Side-chain changes in a nanobody against a Bacillota ankyrin repeat protein

The target was an ankyrin repeat protein from Bacillota, possibly a single domain of it: MMFMNDTIKTINHKIQEMSFEDLRLICTKHSIDISDGNLNAILSLIKNNPSTIMFADYHPIIYIQILNKLDDNILNIFKPLIEKDYLMHDIKKLCKIN

The starting nanobody, numbered sequentially along its chain, was: QVQLVESGGGSVQAGGSLRLSCAASGSTSSILSVGWFRQAPGKEREGVAALYTKFDITYYANSVKGRFTVSLDNAKNTVYLQMNSLKPEDTALYYCAAARRVSDKPLSPENYAYWGQGTQVTVSA

Predicted structure:
Amino acid sequence: MMFMNDTIKTINHKIQEMSFEDLRLICTKHSIDISDGNLNAILSLIKNNPSTIMFADYHPIIYIQILNKLDDNILNIFKPLIEKDYLMHDIKKLCKIN
Amino acid sequence: QVQLVESGGGSVQAGGSLRLSCAASGSTSSILSVGWFRQAPGKEREGVAALYTKFDITYYANSVKGRFTVSLDNAKNTVYLQMNSLKPEDTALYYCAAARRVSDKPLSPENYAYWGQGTQVTVSA
């Protein structure tokens, strides 16, 4: 139990340290271009509630937030990064201690 | 390398229809976005319609919504633009464009790397 809480704490810390440039690089790696304003909005949604990208049961929360705050086009192109776990995989990889 | 060849342009009276084709060849499996653009004399090139090939999702300029339909035939590597209820202001050189990426601004020409040479559409009153 304690090691599970520490792991979640570590992942949340890495999410909070993720920069705008880090998120842009993840998008570019997956052939996705999102304008700066829209990408900053997505980064804010992620940092406000990291569980929405960490746990599959909570993914619908951030999908609804993207749809309401931005639009369905943004949701359509960003959703696969969350749903297929590409975003979390790259966050863990990008934020690893050398 | 991707090559795009448009066809189907021509002259038509207002209210008429045309179907443009964009045949793609080369490394087409890496194409994620296709767009139709147009340029009238003295005007900047503008996006008309686009689709994301991976998601089967389409976008249209407000001036053509309900009149134009973009579609993809994967077997023929061909994208179509069906243009109905044509108006004189639709007169332009129409271009097909492709990209290896998906953008949240699919009607912006700067997001496209490969371009056809264009096909003329002329709509008379």
């Amino acid at each position: 139990m304690m090691f599970m809480n520490d792991t979640i704490k570590t992942i949340n810390h890495k999410i909070q340290e993720m920069s705008f440039e880090d998120l842009r690089l993840i998008c570019t790696k997956h052939s996705i271009d999102i304008s700066d304003g829209n990408l900053n909005a997505i980064l804010s949604l992620i940092k406000n509630n990291p569980s929405t990208i960490m746990f599959a049961d909570y993914h619908p929360i951030i999908y609804i937030q993207i749809l309401n705050k931005l639009d369905d086009n943004i949701l359509n192109i960003f959703k696969p990064l969350i749903e297929k776990d590409y975003l979390m995989h790259d966050i863990k990889k990008l934020c690893k201690i050398n | 390398q991707v090559q795009l060849v448009e066809s189907g342009g021509g002259s038509v009276q207002a209210g008429g229809s045309l179907r443009l084709s964009c045949a793609a060849s080369g490394s087409t499996s890496s194409i994620l976005s296709v767009g139709w653009f147009r340029q009238a004399p003295g005007k900047e090139r503008e996006g008309v319609a686009a689709l994301y090939t991976k998601f089967d999702i389409t976008y249209y300029a407000n001036s053509v919504k309900g009149r134009f339909t973009v579609s993809l035939d994967n077997a023929k590597n061909t994208v179509y633009l069906q243009m109905n209820s044509l108006k004189p202001e639709d007169t332009a050189l129409y271009y097909c464009a492709a990209a290896r990426r998906v953008s949240d601004k699919p009607l912006s020409p700067e997001n496209y790397a490969y371009w056809g040479q264009g096909t003329q559409v002329t709509v008379s009153a």

All structures and changes in binding were predicted, not measured.

The binder with phenylalanine in place of Tyr52 (CDR2) and serine in place of Asp104 (CDR3) was a much weaker predicted hit than the starting design. Tyr52 had hydrogen-bonded to target Asn73. Asp104 had lain against target Ile34 and Ser35 and hydrogen-bonded to Ser35 and Asn38. The variant could not be placed reliably on the target. Losing the carboxylate that suited this polar patch may have mattered, but the changes were not separated, and the starting design remained the working design.

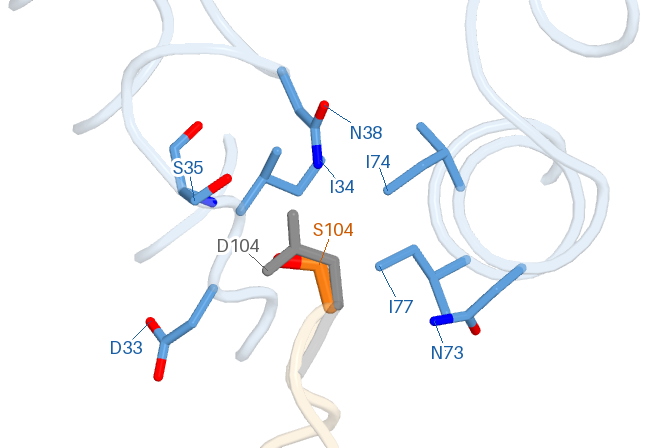
Serine in place of Asp104, laid onto the earlier pose near target Ser35 and Asn38, with the old side chain gray, the new one orange and target residues blue. These views use one predicted model apiece and draw its polar contacts as dashes; the text follows the consensus of the predictions, so the two can differ.

Leucine in place of Tyr59 (CDR2) and asparagine in place of Val102 (CDR3) probably left the binder holding the target less tightly. Val102 had paired its backbone with target Ser31 and Asp33 and rested against Ile77, while Tyr59 had made no stable contact. The variant adopted a different pose, with Leu59 against target Ile64 and Asn102 against Pro60 and Ile61, bonded to the backbone of target Asp57. A polar amide may have suited the original site beside Ile77 less well than valine. Neither change was kept.

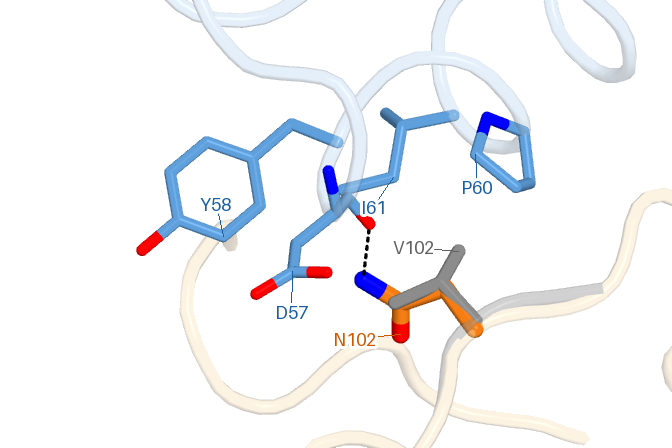
Asparagine in place of Val102 near target Asp57, Pro60 and Ile61, with the old binder laid onto the new pose.

Relative to the working design, arginine in place of Lys105 and threonine in place of Asn111, both in CDR3, made the predicted interaction stronger. Lys105 had only grazed target Ser35, whereas Arg105 formed a salt bridge with target Asp33, and binder Val102 gained contact with target Ile32. Position 111 made no lasting contact in either form. The broad guanidinium group, well suited to a carboxylate, was the likelier contributor, though it was not tested alone. This variant became the working design.

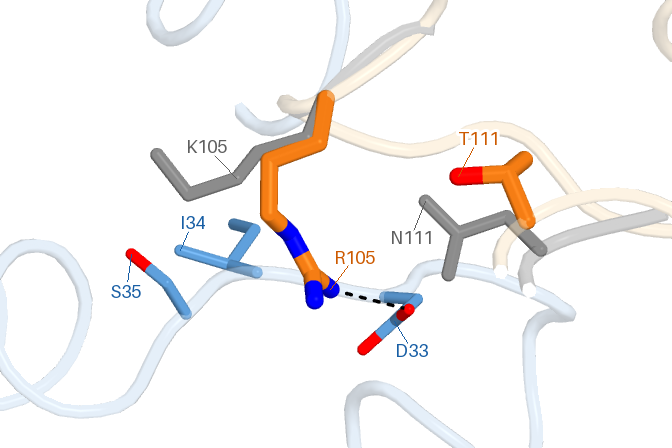
Arginine in place of Lys105 and threonine in place of Asn111, with target Asp33, Ile34 and Ser35.

Within CDR3, leucine in place of Arg101, phenylalanine in place of Val102, lysine in place of Ser103 and serine in place of Arg105 were predicted to disfavor binding strongly. Both arginines had formed salt bridges with target Asp33, Val102 had lain against target Ile32 and Ile77, and Ser103 had been marginal. No dependable pose emerged. Removing the arginines while enlarging the residues between them may have disrupted the loop's fit, and the variant was dropped.

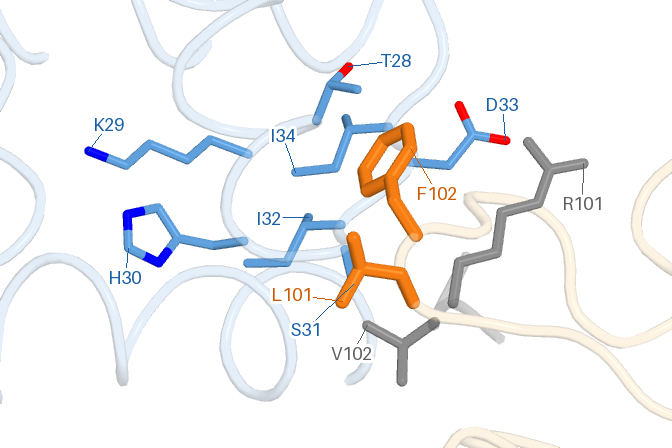
Leucine in place of Arg101 and phenylalanine in place of Val102, laid onto the earlier pose beside target Thr28 to Ile34.

With threonine in place of Ser33 (CDR1) and, in CDR3, serine in place of Ala99, phenylalanine in place of Arg101 and leucine in place of Val102, interaction with the target was predicted to be favored. Phe101 gave up arginine's salt bridge but spread across target Thr28, Ser31, Ile32 and Asp33. Leu102 kept the backbone pairing and the contact with target Ile77, though not with Ile32. Binder positions 33 and 99 stayed out of steady contact. The ring's wider coverage may have outweighed the lost charge pair, but the gain belonged to the whole set, which was carried forward.

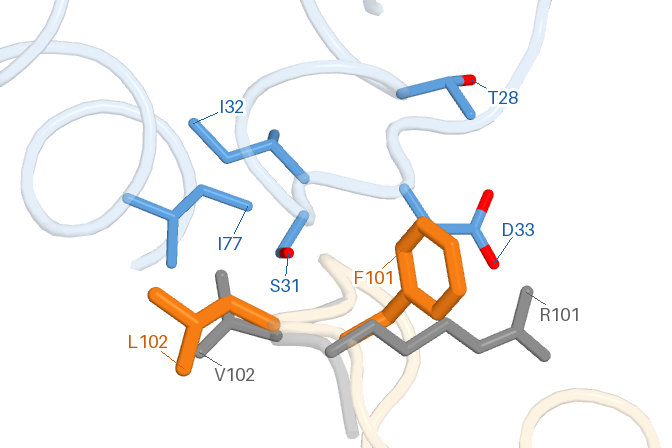
Phenylalanine in place of Arg101 and leucine in place of Val102, with target Thr28, Ser31, Ile32, Asp33 and Ile77.

The binder with asparagine in place of Tyr52 (CDR2) and arginine in place of Ser108 (CDR3) was a predicted hit comparable to the working design. The shorter Asn52 lost tyrosine's hydrogen bond to target Asn73 and only brushed Ile77, and neither residue at 108 engaged the target. New contacts perhaps compensated: binder Phe55 met target Pro80, the backbone of binder Ser103 bonded to Asn73, and binder Asp104 reached Ile74. The working design was unchanged.

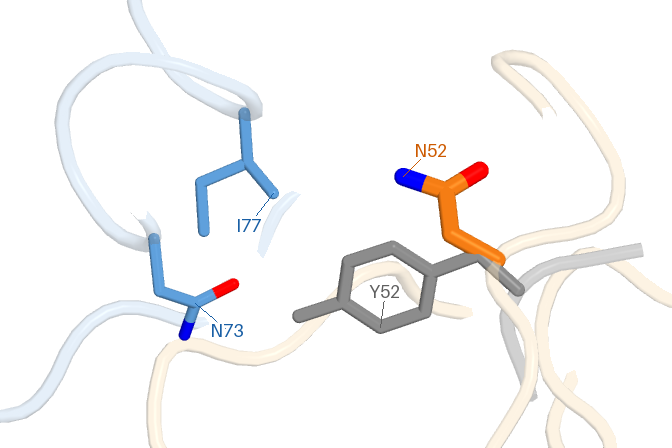
Asparagine in place of Tyr52, with target Asn73 and Ile77.

Aspartate in place of Tyr59 (CDR2) and lysine in place of Arg100 (CDR3) probably left the binder holding the target about as tightly. In the working design, Tyr59 lay against target Asn73 and hydrogen-bonded to it. Asp59 kept only the bond, and position 100 skimmed target Ser31 as before. Binder Tyr52 and Asp104 lost their bonds to Asn73, while Asp104 gained contact with target Ile74. The tyrosine ring thus seemed dispensable, and the changes were not adopted.

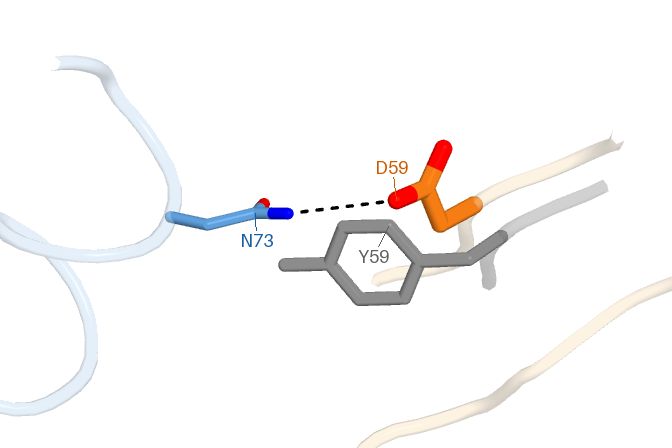
Aspartate in place of Tyr59, with target Asn73.

Compared with the working design, asparagine in place of both Tyr52 and Phe55 in CDR2 strengthened the predicted interaction. Neither asparagine held a contact, although Tyr52 had engaged target Asn73 and Ile77; Phe55 had already been free of the target. In CDR3, a backbone bond to Asn73 passed from Asp104 to Ser103, and Asp104 settled against target Ile74. Similar contacts had accompanied Asn52 earlier without a gain, so they did not explain the result. That comparison hinted at a role for Asn55, but the earlier variant also carried Arg108. Both asparagines entered the working design.

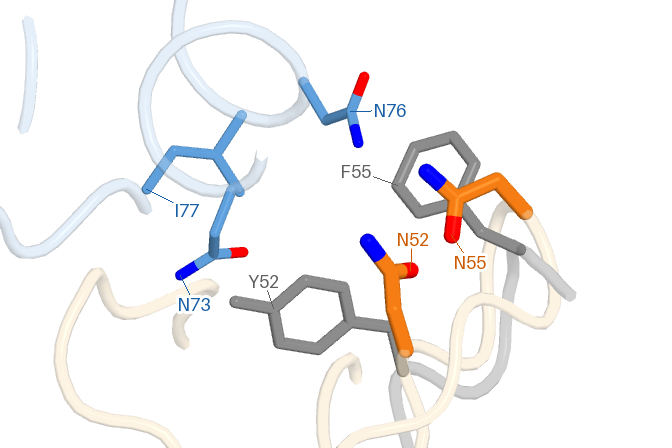
Asparagine in place of Tyr52 and Phe55, with target Asn73, Asn76 and Ile77.

Within CDR2, serine in place of Ile57 and glutamate in place of Tyr59 were predicted to disfavor binding. Ile57 had rested on target Asn76 and Tyr59 had bonded to target Asn73, and neither replacement held a contact. Serine was presumably too small to reach, and glutamate, unlike aspartate earlier, did not preserve the hydrogen bond. The variant was set aside.

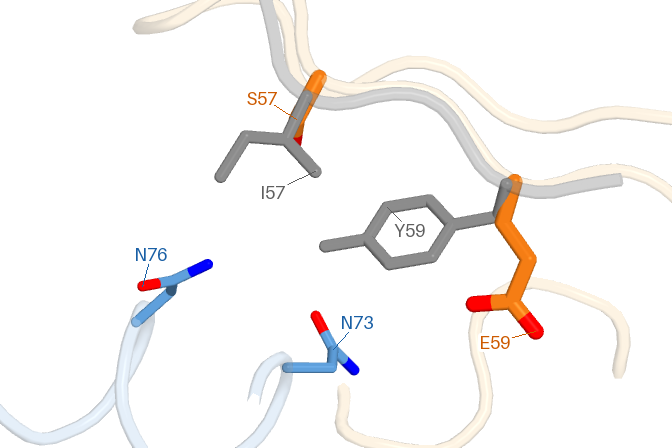
Serine in place of Ile57 and glutamate in place of Tyr59, with target Asn73 and Asn76.

With arginine in place of Ser103 and serine in place of Asp104 in CDR3, the modelled interaction was strongly disfavored. Arg103 formed a salt bridge with target Asp33, but binder Arg105 lost its own, so the pairing was merely exchanged. Ser104 kept its bonds to the target backbone but lacked aspartate's hydrogen bonds to the side chains of target Ser35 and Asn38. Serine was plausibly too short to serve that patch, and the working design stood.

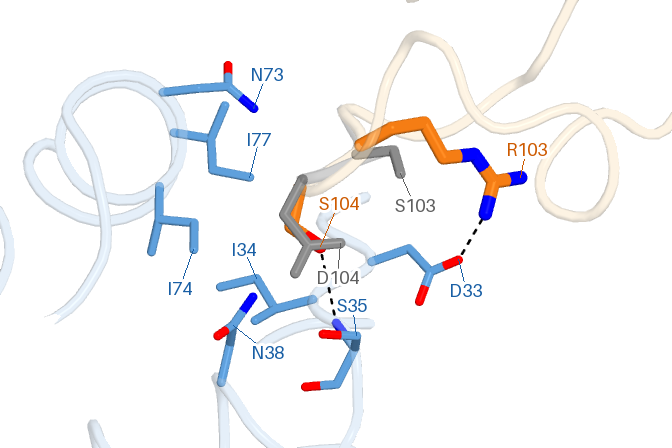
Arginine in place of Ser103 and serine in place of Asp104, with target Asp33, Ser35, Asn38 and Asn73.

The binder with proline in place of Leu102 and aspartate in place of Thr111, both in CDR3, was a far weaker predicted hit than the working design. Leu102 had paired its backbone with target Ser31 and Asp33, and Thr111 had lain at the edge of Asp33. The variant's position on the target was uncertain. Proline lacks the amide hydrogen that such pairing uses, and Asp111 may have repelled Asp33. Neither was retained.

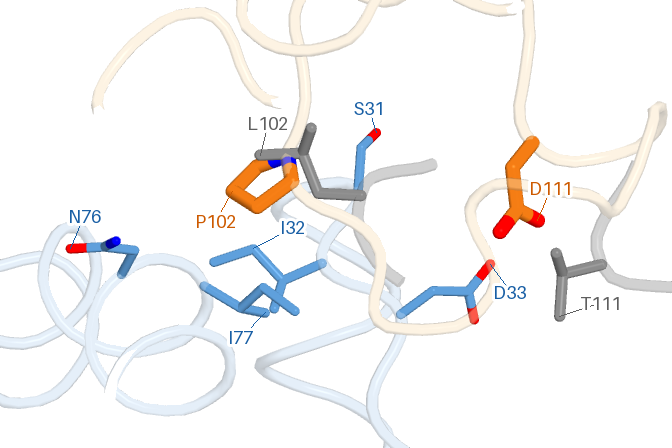
Proline in place of Leu102 and aspartate in place of Thr111, with target Ser31, Asp33 and Ile77.

Tyrosine in place of Ile57 (CDR2), together with lysine in place of Arg100, methionine in place of Asp104 and asparagine in place of Arg105 (CDR3), probably left the binder holding the target much less tightly. Again no reliable pose was found. Methionine could not be expected to reproduce aspartate's bonds to target Ser35 and Asn38, nor asparagine the salt bridge to Asp33. Lys100 had been tolerated earlier, and the effect of tyrosine beside target Asn76 was unresolved. The set was discarded.

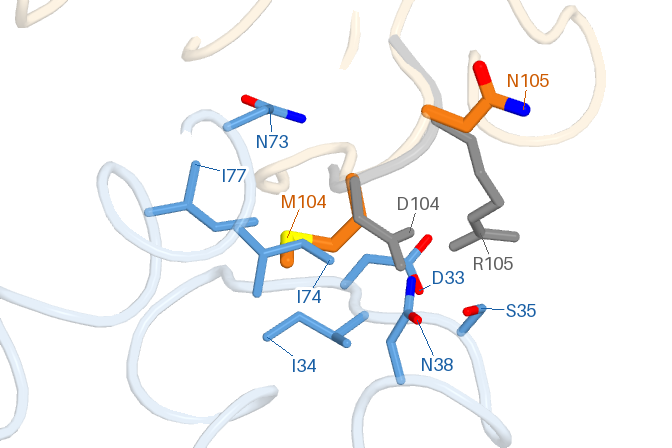
Methionine in place of Asp104 and asparagine in place of Arg105, laid onto the earlier pose near target Asp33, Ser35 and Asn38.

Relative to the working design, arginine in place of Phe101, asparagine in place of Leu102, proline in place of Ser103 and glutamate in place of Asp104 made the predicted interaction much weaker. Positions 102 to 104 of CDR3 kept their contacts, and binder Pro106 reached target Asn73. Arg101 regained its salt bridge with target Asp33 but left Thr28 and Ile32 uncovered, and binder Arg105 lost its bridge. These shifts only partly explained so large a decline, and the variant was not kept.

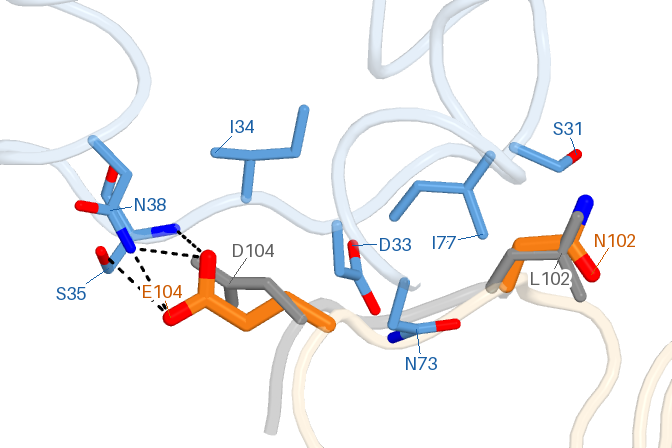
Asparagine in place of Leu102 and glutamate in place of Asp104, with target Ser31, Asp33, Ser35, Asn38 and Ile77.

Within CDR3, tyrosine in place of Leu102 and aspartate in place of Arg105 were predicted to disfavor binding sharply. Tyr102 preserved the backbone pairing and the contact with target Ile77. Asp105 lost both the salt bridge to target Asp33 and the contact with Ser35. Charge reversal near an acidic residue was the more evident explanation, although a cost from tyrosine's bulk was not excluded. The working design was retained.

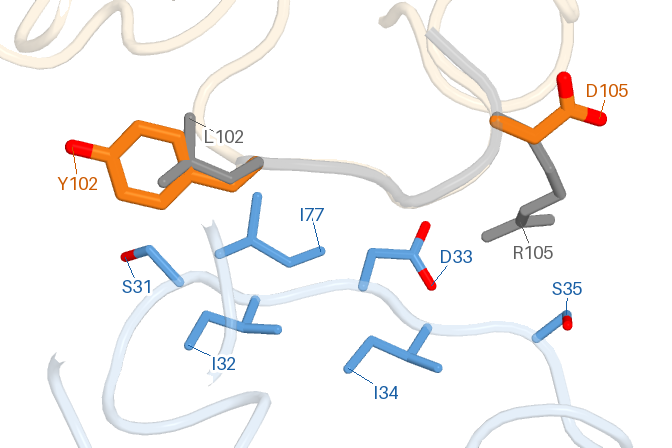
Tyrosine in place of Leu102 and aspartate in place of Arg105, with target Asp33, Ser35 and Ile77.

With glutamate in place of Phe101, valine in place of Ser103, glutamate in place of Asp104 and lysine in place of Arg105, all in CDR3, the computed interaction was heavily disfavored. The variant gave no trustworthy pose. Glu101 replaced the ring that had covered target Thr28 and Ile32 with a negative charge that may have repelled Asp33, while that residue's arginine partner was also removed. None of the changes was adopted.

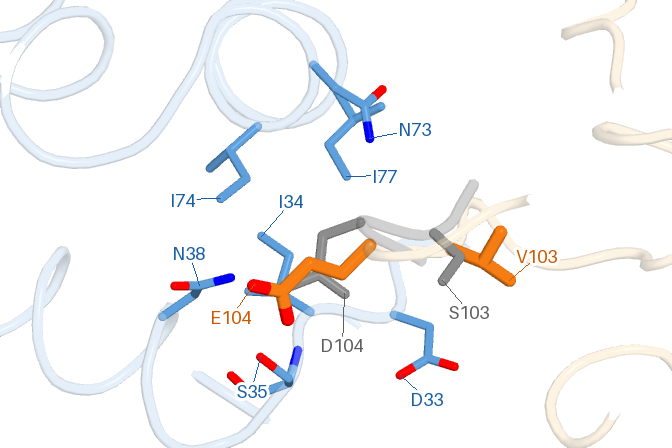
Valine in place of Ser103 and glutamate in place of Asp104, laid onto the earlier pose near target Asp33, Ser35, Asn38 and Asn73.

The binder with valine in place of Leu102 and lysine in place of Arg105, both restoring starting CDR3 residues, was a weaker predicted hit than the working design. Val102 kept leucine's contacts, but Lys105 only lay against target Ser35 and formed no salt bridge. Binder Ser103 traded its bond to target Asn73 for one to the Asp33 backbone, and contacts with target Asn76 and Ile74 were lost. Positive charge alone therefore seemed insufficient at 105, and the changes were not kept.

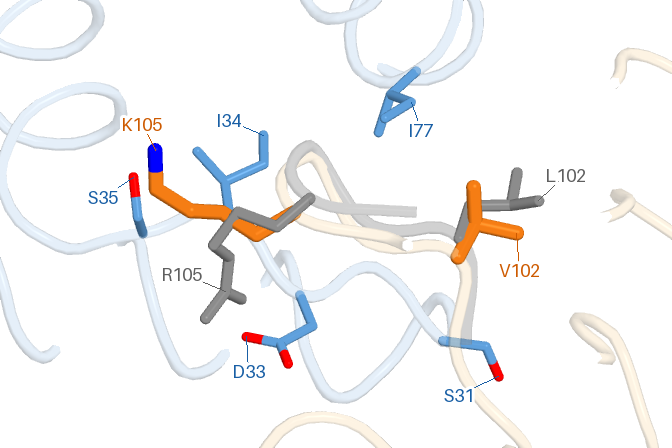
Valine in place of Leu102 and lysine in place of Arg105, with target Asp33, Ser35 and Ile77.

The best design overall carried Thr33, Asn52, Asn55, Ser99, Phe101, Leu102, Arg105 and Thr111. It had a confidently modelled interface and was predicted to bind far better than the starting design: QVQLVESGGGSVQAGGSLRLSCAASGSTSSILTVGWFRQAPGKEREGVAALNTKNDITYYANSVKGRFTVSLDNAKNTVYLQMNSLKPEDTALYYCAASRFLSDRPLSPETYAYWGQGTQVTVSA

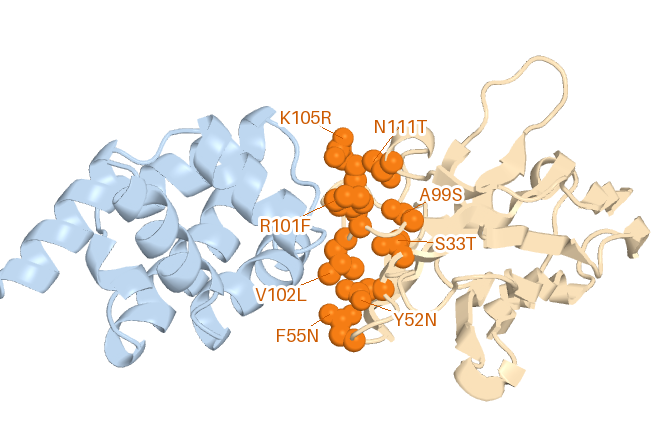
The final complex, with the target pale blue, the binder pale orange and side chains that differ from the start as orange spheres.

The predictions favored a binder whose CDR3 paired backbone to backbone with the target loop at Ser31 and Asp33. Along that CDR3, they favored an aromatic ring at 101 over target Thr28 and Ile32, an aliphatic residue at 102 against Ile77, a small serine at 103, aspartate at 104 for Ser35 and Asn38, and arginine at 105 for Asp33. In CDR2, they favored isoleucine at 57 against target Asn76 and a side chain at 59 able to hydrogen-bond to Asn73, while aromatic rings at 52 and 55 were unnecessary. Although the changes were always made in combination, the predictions argued against proline at 102, any tested replacement of Asp104 or Arg105, and added acidic residues near target Asp33.